# Editing a minibinder against a Streptomycetaceae MbtH protein

A tryptophan in the loop following a helix marked the binding site on the target, an MbtH protein from Streptomycetaceae. Around it lay short strands, further tryptophans, a methionine and several arginines. An 86-residue minibinder met this surface mainly through its fourth helix. All structures and binding effects described here came from computation rather than measurement.

Target sequence: MTVEDTRWSVVINDEEQYSIWAAGRDVPVGWRIVRVDGVDVEGSREDCLAHIERVWTDMRPKSLRDRLARRAEAEARQSAARPSAS

Starting binder: PEEEQEKNYEQLEKIIEKIEKAVKKYSKKEREELGEEIELMKELLKKIKKKRIYIDEPIIKAALQIKDGDAFLRFVETLLRRLGKQ

The predicted pose of the binder on its target:
Amino acid sequence: MTVEDTRWSVVINDEEQYSIWAAGRDVPVGWRIVRVDGVDVEGSREDCLAHIERVWTDMRPKSLRDRLARRAEAEARQSAARPSAS
Amino acid sequence: PEEEQEKNYEQLEKIIEKIEKAVKKYSKKEREELGEEIELMKELLKKIKKKRIYIDEPIIKAALQIKDGDAFLRFVETLLRRLGKQ
């Protein structure tokens, strides 16, 4: 009848990775509650997982995405430095 | 490239085994609930392997850096559920 962890929340870290987390428990270091329009995302376990499915579209860690963007920018500079249209 | 993916799948199998071992210390009711979740994780990994869903090694590294045992379990669960939806 009683289920201590029936409500769940969605948490996110600085790498923009997501997890479910039991509602009302202290959020682990490095994670923070996801809010939409200032309202915590909470609900059943499946509701929280469904939310994550919708919003976590690029699973690459943010630090990796940033590194790849810097690499792409450097490659674009190399292409722009070639005498094609300059 | 295929060898790296097999290594990543193997690392996820090892992670699930670690979780399975750690759960043995929990109460009887918690073990039953978590046992069902662990079996779902195993089934998800089988589907991930069968579909050859790509796994970036940095995702696995991020999981392995989580110190809080409950956070580790919930992140791995979330990760497998998200990967299985690709």
């Amino acid at each position: 009848m009683t289920v201590e962890d029936t409500r769940w929340s969605v948490v996110i870290n600085d790498e923009e990775q997501y997890s479910i987390w039991a509602a009302g428990r202290d959020v682990p270091v490095g994670w923070r509650i996801v809010r939409v329009d200032g309202v915590d995302v909470e609900g059943s376990r499946e509701d929280c997982l469904a939310h994550i499915e919708r919003v976590w579209t690029d699973m690459r860690p943010k630090s990796l995405r940033d590194r790849l963007a810097r690499r792409a920018e450097a490659e674009a500079r190399q292409s722009a430095a070639r005498p094609s249209a300059s | 490239p295929e060898e790296e993916q097999e290594k990543n799948y193997e690392q996820l199998e090892k992670i699930i085994e670690k979780i399975e071992k750690a759960v043995k210390k929990y109460s009887k009711k918690e073990r039953e609930e978590l046992g069902e979740e662990i079996e779902l994780m195993k089934e998800l990994l089988k589907k991930i392997k069968k579909k050859r869903i790509y796994i970036d090694e940095p995702i696995i590294k991020a999981a392995l850096q989580i110190k809080d045992g409950d956070a580790f379990l919930r992140f791995v669960e979330t990760l497998l559920r998200r990967l299985g939806k690709q």

Each trial edited binder residues in the baseline, meaning the best design up to that point.

## The fourth helix and the target's strands

Trial 1 put glutamate in place of Asp70, methionine in place of Phe75, tyrosine in place of Glu77 and lysine in place of Arg82. The original acids had paired with target Arg25 and Arg45, Phe75 had nestled against target Gln17, Ser19, Trp31 and Trp56, and Arg82 had hydrogen-bonded to the target's backbone. The edited binder was predicted to bind far less strongly. It could not be placed reliably on the target, so no single edit could be blamed.

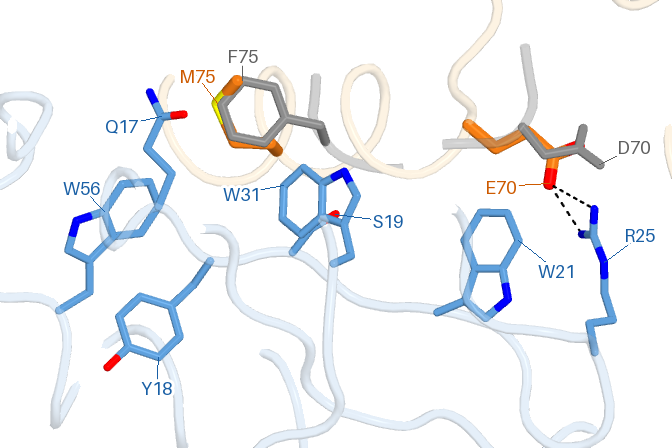
Methionine in place of Phe75 and glutamate in place of Asp70, with old side chains gray, new ones orange, and target residues including Arg25 and Trp56 blue. Throughout, dashed lines are the polar contacts of just the one model drawn; the description keeps to bonds found in a majority of the models.

Trial 2 put asparagine in place of Ile59, lysine in place of Arg74, leucine in place of Phe75 and methionine in place of Glu77. The originals had touched, respectively, the target's Met59, its Trp8 and Ile20, its Trp31 and Trp56, and its Arg45. The variant looked like a far worse binder in the prediction. Its bound arrangement was too uncertain to interpret.

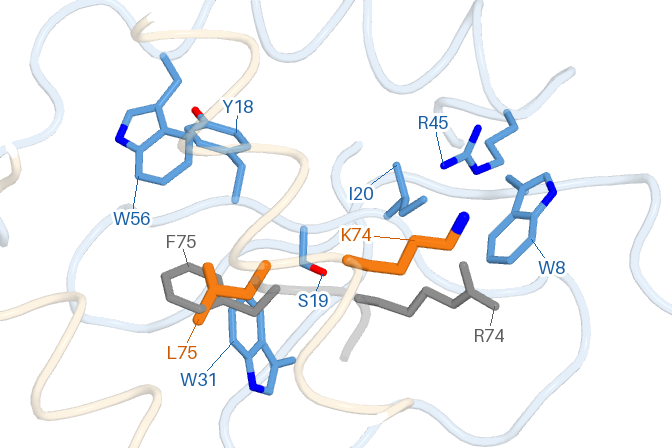
Lysine in place of Arg74 and leucine in place of Phe75, overlaid on the earlier pose near target Trp8, Ser19 and Trp56.

Trial 3 put asparagine in place of Arg74 and isoleucine in place of Phe75, whose backbones had both hydrogen-bonded to target Ser19. A large loss in affinity was predicted. No dependable complex emerged, although the low helix preference of both new residues may have contributed.

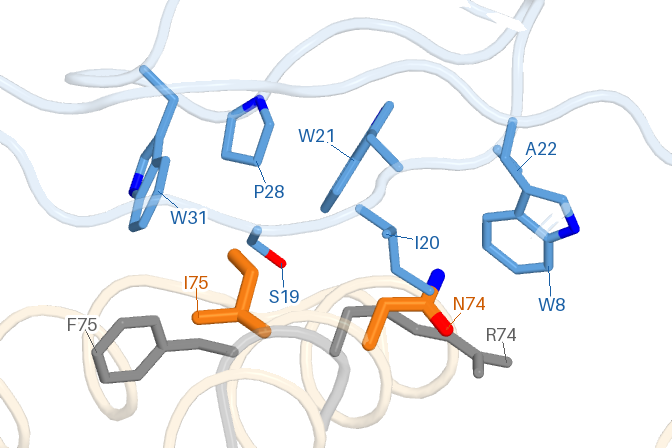
Asparagine in place of Arg74 and isoleucine in place of Phe75, near target Trp8, Trp21 and Trp31.

Trial 4 put tyrosine in place of both Thr78 and Leu83, histidine in place of Arg82 and alanine in place of Lys85. Thr78 had rested against target Ser19 and Ile52, and the others along target Glu53, Trp56 and Met59. This binder was expected to bind far less strongly. Its position was unresolved, but tyrosine may have been too bulky for the space threonine had occupied.

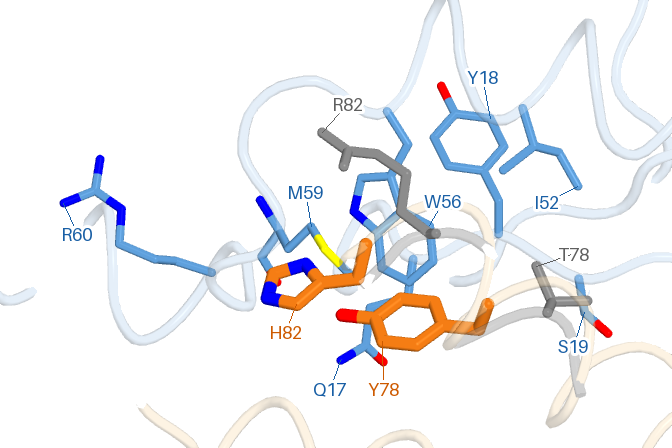
Tyrosine in place of Thr78 and histidine in place of Arg82, overlaid on the earlier pose near target Ile52, Trp56 and Met59.

Trial 5 put threonine in place of Ile59, glutamate in place of Arg74, tyrosine in place of Glu77 and lysine in place of Arg82. Ile59 and Arg82 had touched target Met59, while Arg74 and Glu77 had lain near target Arg45. The modelled variant looked neither better nor worse than the baseline. Glu74 met target Trp8 and Trp21, Tyr77 lay against target Ile20 and Arg45, and Lys82 bonded to the target's backbone. Removing a like charge beside Arg45 may have offset the lost salt bridge.

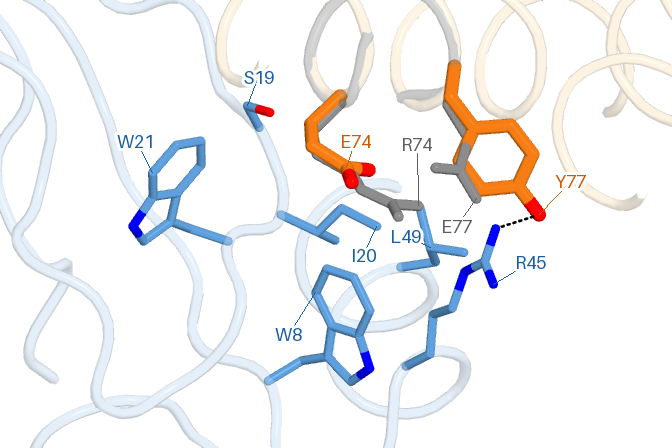
Glutamate in place of Arg74 and tyrosine in place of Glu77, near target Trp8, Ile20 and Arg45.

## The third helix and its surroundings

Trial 6 put tryptophan in place of Ala62, which had grazed target Gln17, and glutamine in place of Arg74, beside target Trp8 and Ile20. Computed affinity fell. Trp62 reached target Asn13, Gln17 and Trp31, and Gln74 hydrogen-bonded to target Arg45. These added contacts did not explain the loss.

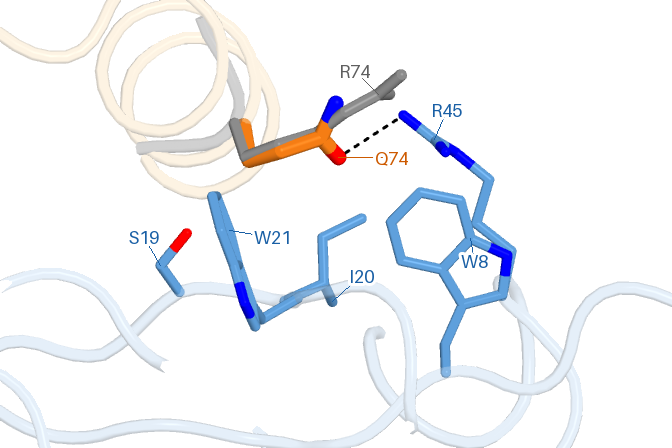
Glutamine in place of Arg74, near target Trp8, Trp21 and Arg45.

Trial 7 put serine in place of Ile59, asparagine in place of Asp68, phenylalanine in place of Asp70 and leucine in place of Phe75. Ile59 had touched target Met59, both aspartates had lain by target Trp21, and Phe75 had met target Trp31 and Trp56. Far weaker binding was predicted. No reliable arrangement was found, though losing the Phe75 ring or the Asp70 salt bridge to target Arg25 was a plausible cause.

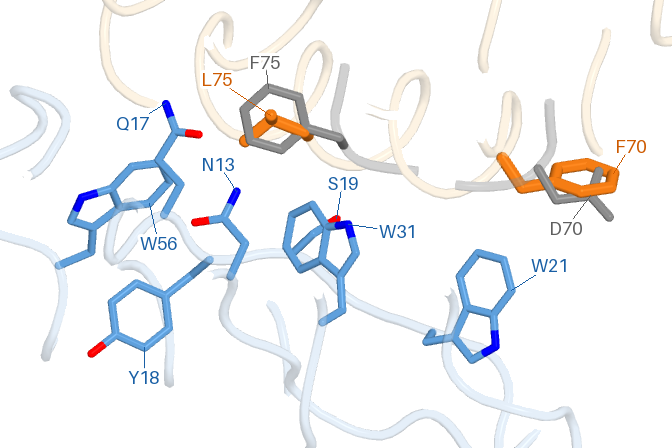
Leucine in place of Phe75 and phenylalanine in place of Asp70, near target Trp21, Trp31 and Trp56.

Trial 8 put glutamate in place of Leu40, aspartate in place of Pro58, threonine in place of Ile59 and glutamine in place of Arg74. Leu40 had made no lasting target contact, while the others had touched target Pro61, Met59 and Trp8, respectively. The variant looked about as good as the baseline in the prediction. Asp58 gained a salt bridge to target Arg67, but binder Arg81 lost one to target Glu46, so gains and losses may have cancelled.

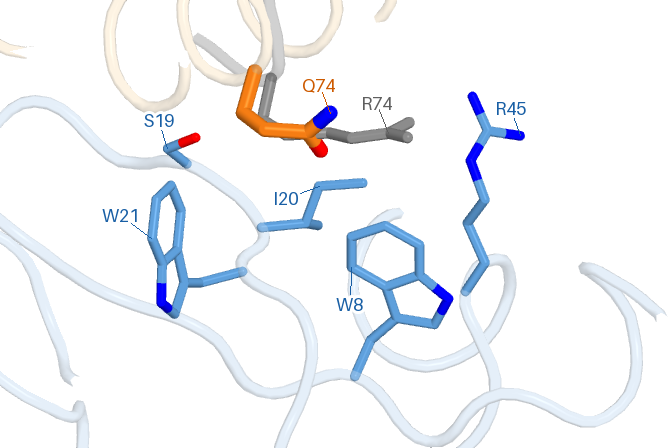
Glutamine in place of Arg74, near target Trp8, Ser19 and Trp21.

Trial 9 put glutamate in place of Pro58, which had rested on target Pro61. Predicted affinity was about level with the baseline. Glu58 touched target Pro61 and Leu64 without forming a salt bridge, and the extra contact apparently added little.

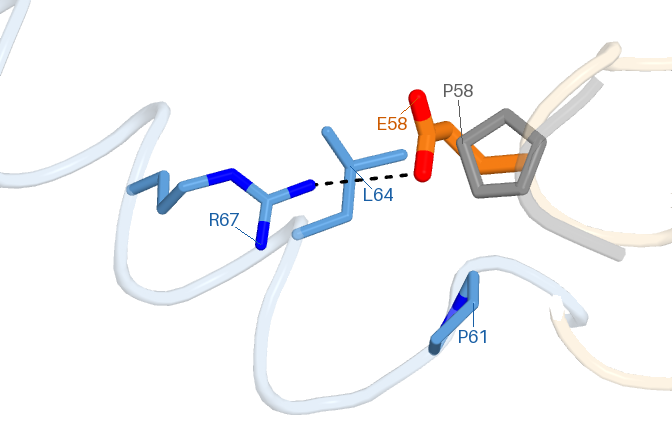
Glutamate in place of Pro58, near target Pro61, Leu64 and Arg67.

Trial 10 put proline in place of Asp56, a loop residue that had brushed target Arg60 and Leu64, and glutamate in place of Arg74, near target Arg45. The binder was predicted to bind far less strongly. Its contacts could not be established. Because trial 5 had tolerated Glu74, proline's restriction of the loop backbone was the likelier cause.

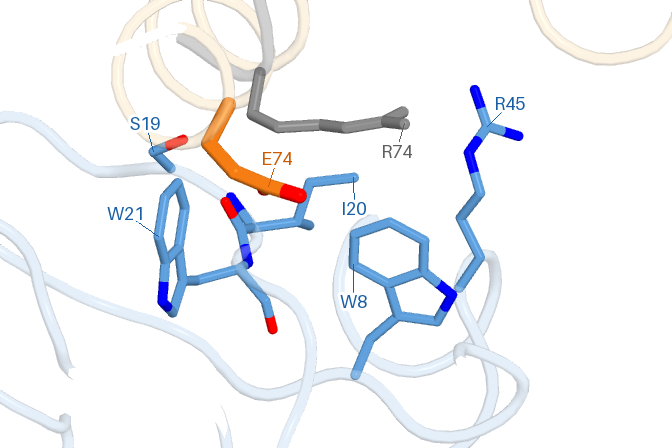
Glutamate in place of Arg74, overlaid on the earlier pose near target Trp8 and Arg45.

Trial 11 put threonine in place of Ile59, which had leaned on target Met59. The modelled variant looked like a better binder and became the baseline. Thr59 only skimmed target Gln17, Met59 and Pro61, and binder Pro58 eased away from Pro61. A smaller, polar side chain may have suited this partly polar spot, but the contacts offered no clear explanation.

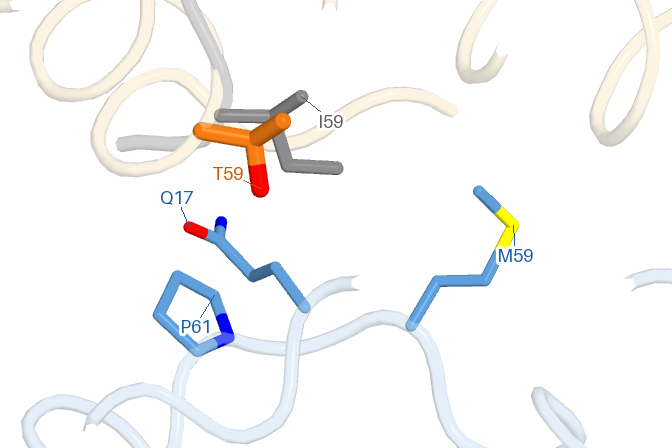
Threonine in place of Ile59, near target Gln17, Met59 and Pro61.

## The target's tryptophan-bearing loops

Trial 12 put tyrosine in place of Asp70, the partner of target Arg25, and phenylalanine in place of Arg82, which had hydrogen-bonded to the backbone of target Trp56. A large loss in affinity was computed. The complex was poorly defined, but neither ring could have reproduced the polar interaction it displaced, which probably mattered.

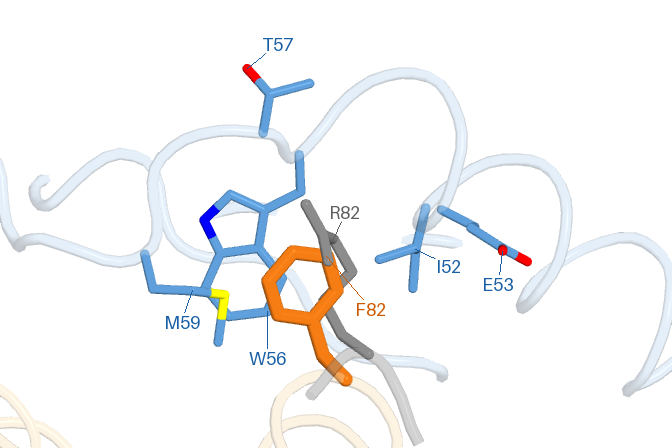
Phenylalanine in place of Arg82, near target Glu53, Trp56 and Met59.

Trial 13 put glutamate in place of Pro58, by then barely reaching target Pro61 and Leu64, and methionine in place of Ala71, which had touched target Trp21 and Pro28. This binder was predicted to bind more strongly, and both edits were carried forward. Glu58 formed a salt bridge with target Arg67, while Met71 extended to target Trp31. Methionine's flexible, sulfur-bearing chain suits aromatic surfaces and may have filled space that alanine left empty. Glu58 had been neutral in trial 9 but had lacked the salt bridge there, so either edit could have contributed.

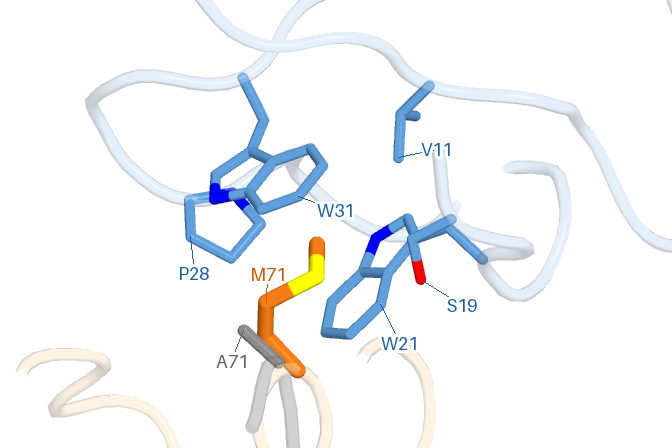
Methionine in place of Ala71, near target Trp21, Pro28 and Trp31.

Trial 14 put histidine in place of Leu79, which had lightly touched target Trp56 and Met59. The variant looked like a far worse binder in the prediction. His79 pressed against both residues and target Gln17, but binder Phe75 lost its packing against target Ser19, and binder Thr78 its hydrogen bond to target Ile20. The polar ring may have fitted poorly here and disturbed its neighbours.

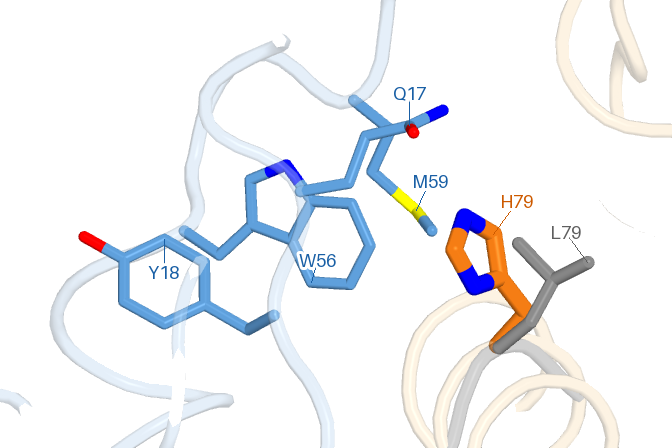
Histidine in place of Leu79, near target Gln17, Trp56 and Met59.

Trial 15 put lysine in place of Arg82, which had lain across target Trp56 and Met59. Predicted affinity dropped sharply. Lys82 bonded to the backbone of target Glu53 and Trp56 but no longer packed against the tryptophan, suggesting that arginine's flat guanidinium group supplied more than charge. In trial 5, which had shown no net loss, Lys82 had kept that packing and had come with other edits.

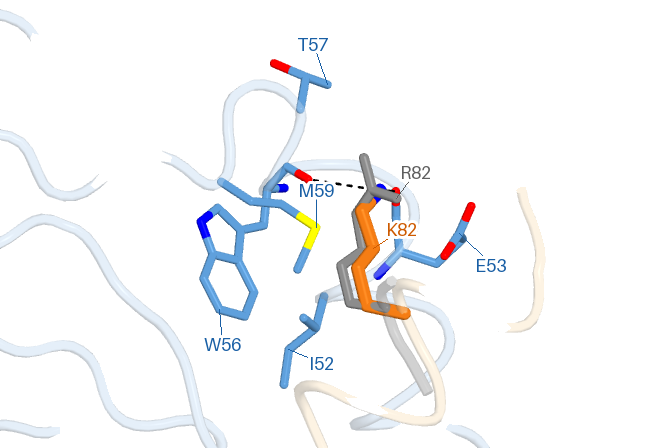
Lysine in place of Arg82, near target Glu53, Trp56 and Met59.

## The central strands and the rim

Trial 16 put alanine in place of Thr59, glutamate in place of Arg74, methionine in place of Phe75 and histidine in place of Glu77. Thr59 had skimmed target Met59, Phe75 had met target Gln17, Ser19 and Trp31, and the charged pair had lain by target Arg45. The binder was expected to bind far less strongly. Glu74 gained a salt bridge to Arg45, but His77 made only a hydrogen bond to it, and Met75 missed Trp31. Losing the aromatic ring was a likely factor, although it was not isolated.

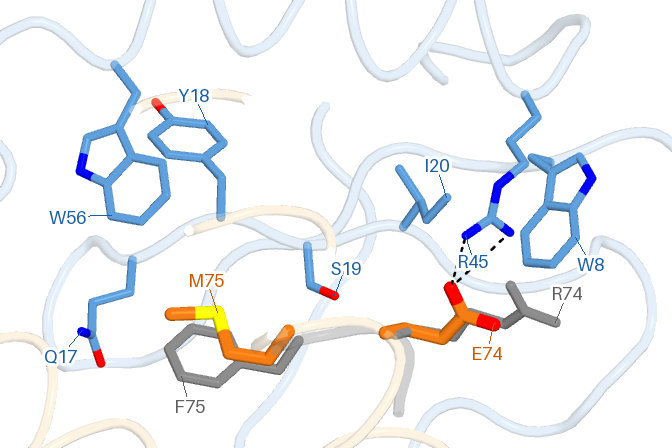
Methionine in place of Phe75 and glutamate in place of Arg74, near target Ser19, Arg45 and Trp56.

Trial 17 put leucine in place of Glu37, serine in place of Ala62, asparagine in place of Asp68 and glutamate in place of Arg74. Glu37 had paired with target Arg45, Arg74 had sat close to that same positive charge, Ala62 had grazed target Gln17, and Asp68 had touched target Pro28. The modelled variant looked like a better binder, and all four edits entered the baseline. Glu74 formed a salt bridge with Arg45 while lying against target Trp8, Ile20 and Trp21. Ser62 hydrogen-bonded to Gln17, Asn68 stayed on Pro28, and Leu37 made no lasting contact. Turning repulsion into attraction plausibly helped, but the gain belonged to the combination.

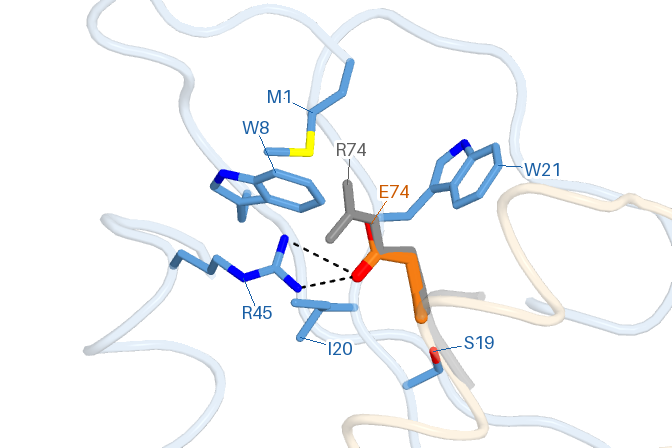
Glutamate in place of Arg74, near target Trp8, Ile20, Trp21 and Arg45.

Trial 18 put leucine in place of Asp56, by then resting on target Pro61 and Leu64, and methionine in place of Leu79, at the fringe of target Trp56 and Met59. A large loss in affinity was predicted. Met79 met Trp56, but Leu56 left the target, and binder Glu58 lost its salt bridge to target Arg67. New contacts from binder Tyr54 and Ile55 suggested that the loop had shifted unfavourably.

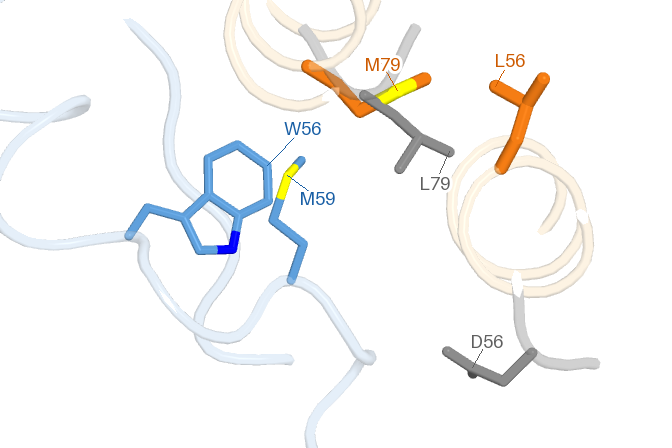
Leucine in place of Asp56 and methionine in place of Leu79, with the old binder overlaid on the new pose near target Trp56 and Met59.

Trial 19 put glutamine in place of Asn68, which had touched target Pro28, and leucine in place of Phe75, which had met target Gln17, Ser19, Trp31 and Trp56. The binder was predicted to bind far less strongly. Gln68 kept its contact, whereas Leu75 retained only the Trp31 packing and the backbone bond to Ser19. Leucine was probably unable to span the surface that the ring had covered.

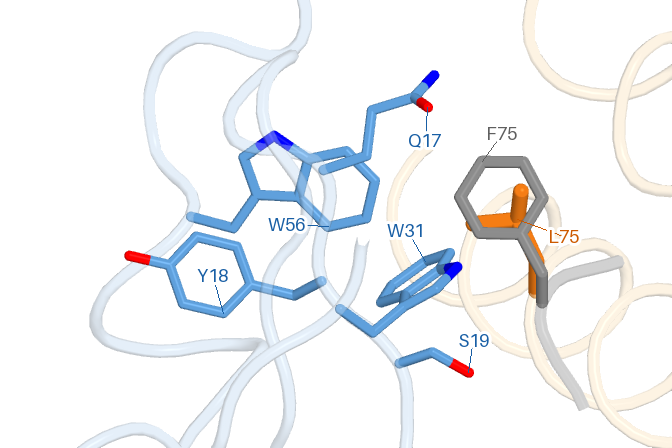
Leucine in place of Phe75, near target Gln17, Ser19, Trp31 and Trp56.

## The interface as a whole

The best design came from trial 17 and also carried the edits of trials 11 and 13. It was predicted to bind far better than the starting design, with a confidently modelled interface.

Final binder: PEEEQEKNYEQLEKIIEKIEKAVKKYSKKEREELGELIELMKELLKKIKKKRIYIDEETIKSALQIKNGDMFLEFVETLLRRLGKQ

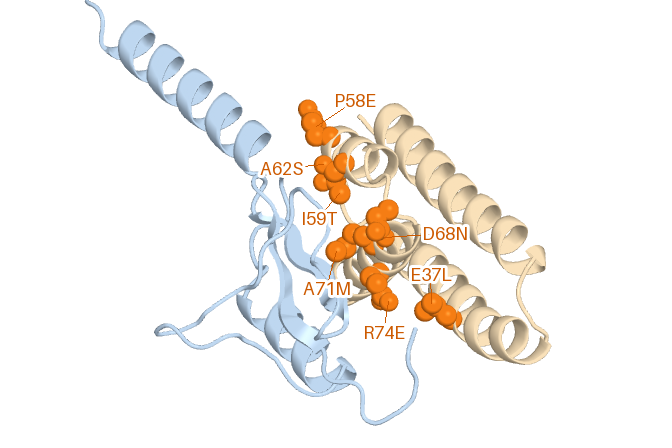
The final complex, with the target pale blue, the binder pale orange and side chains that differ from the start as orange spheres.

The predictions favored an interface carried by the binder's fourth helix. Its core was an aromatic Phe75 against target Trp31 and Trp56, a compact Thr78 against target Ser19 and Ile52, and Arg82 along target Trp56, with Leu83 on target Met59. The best design also had a long nonpolar Met71 across target Trp21, Pro28 and Trp31.

Around that core, the predictions favored acids facing the target's arginines: binder Asp70 with Arg25, Glu74 and Glu77 with Arg45, and Glu58 with Arg67. Small polar side chains suited binder positions 59 and 62 near target Gln17, although only Thr59 improved predicted binding as a lone edit.

The predictions argued against replacing binder Phe75, since every variant lacking it fared far worse, always in company with other edits. The same held for binder Asp56 and Asp70. Histidine in place of Leu79 and lysine in place of Arg82 each produced a large predicted loss alone, so neither extra contacts nor a conserved charge ensured that an edit would suit this target.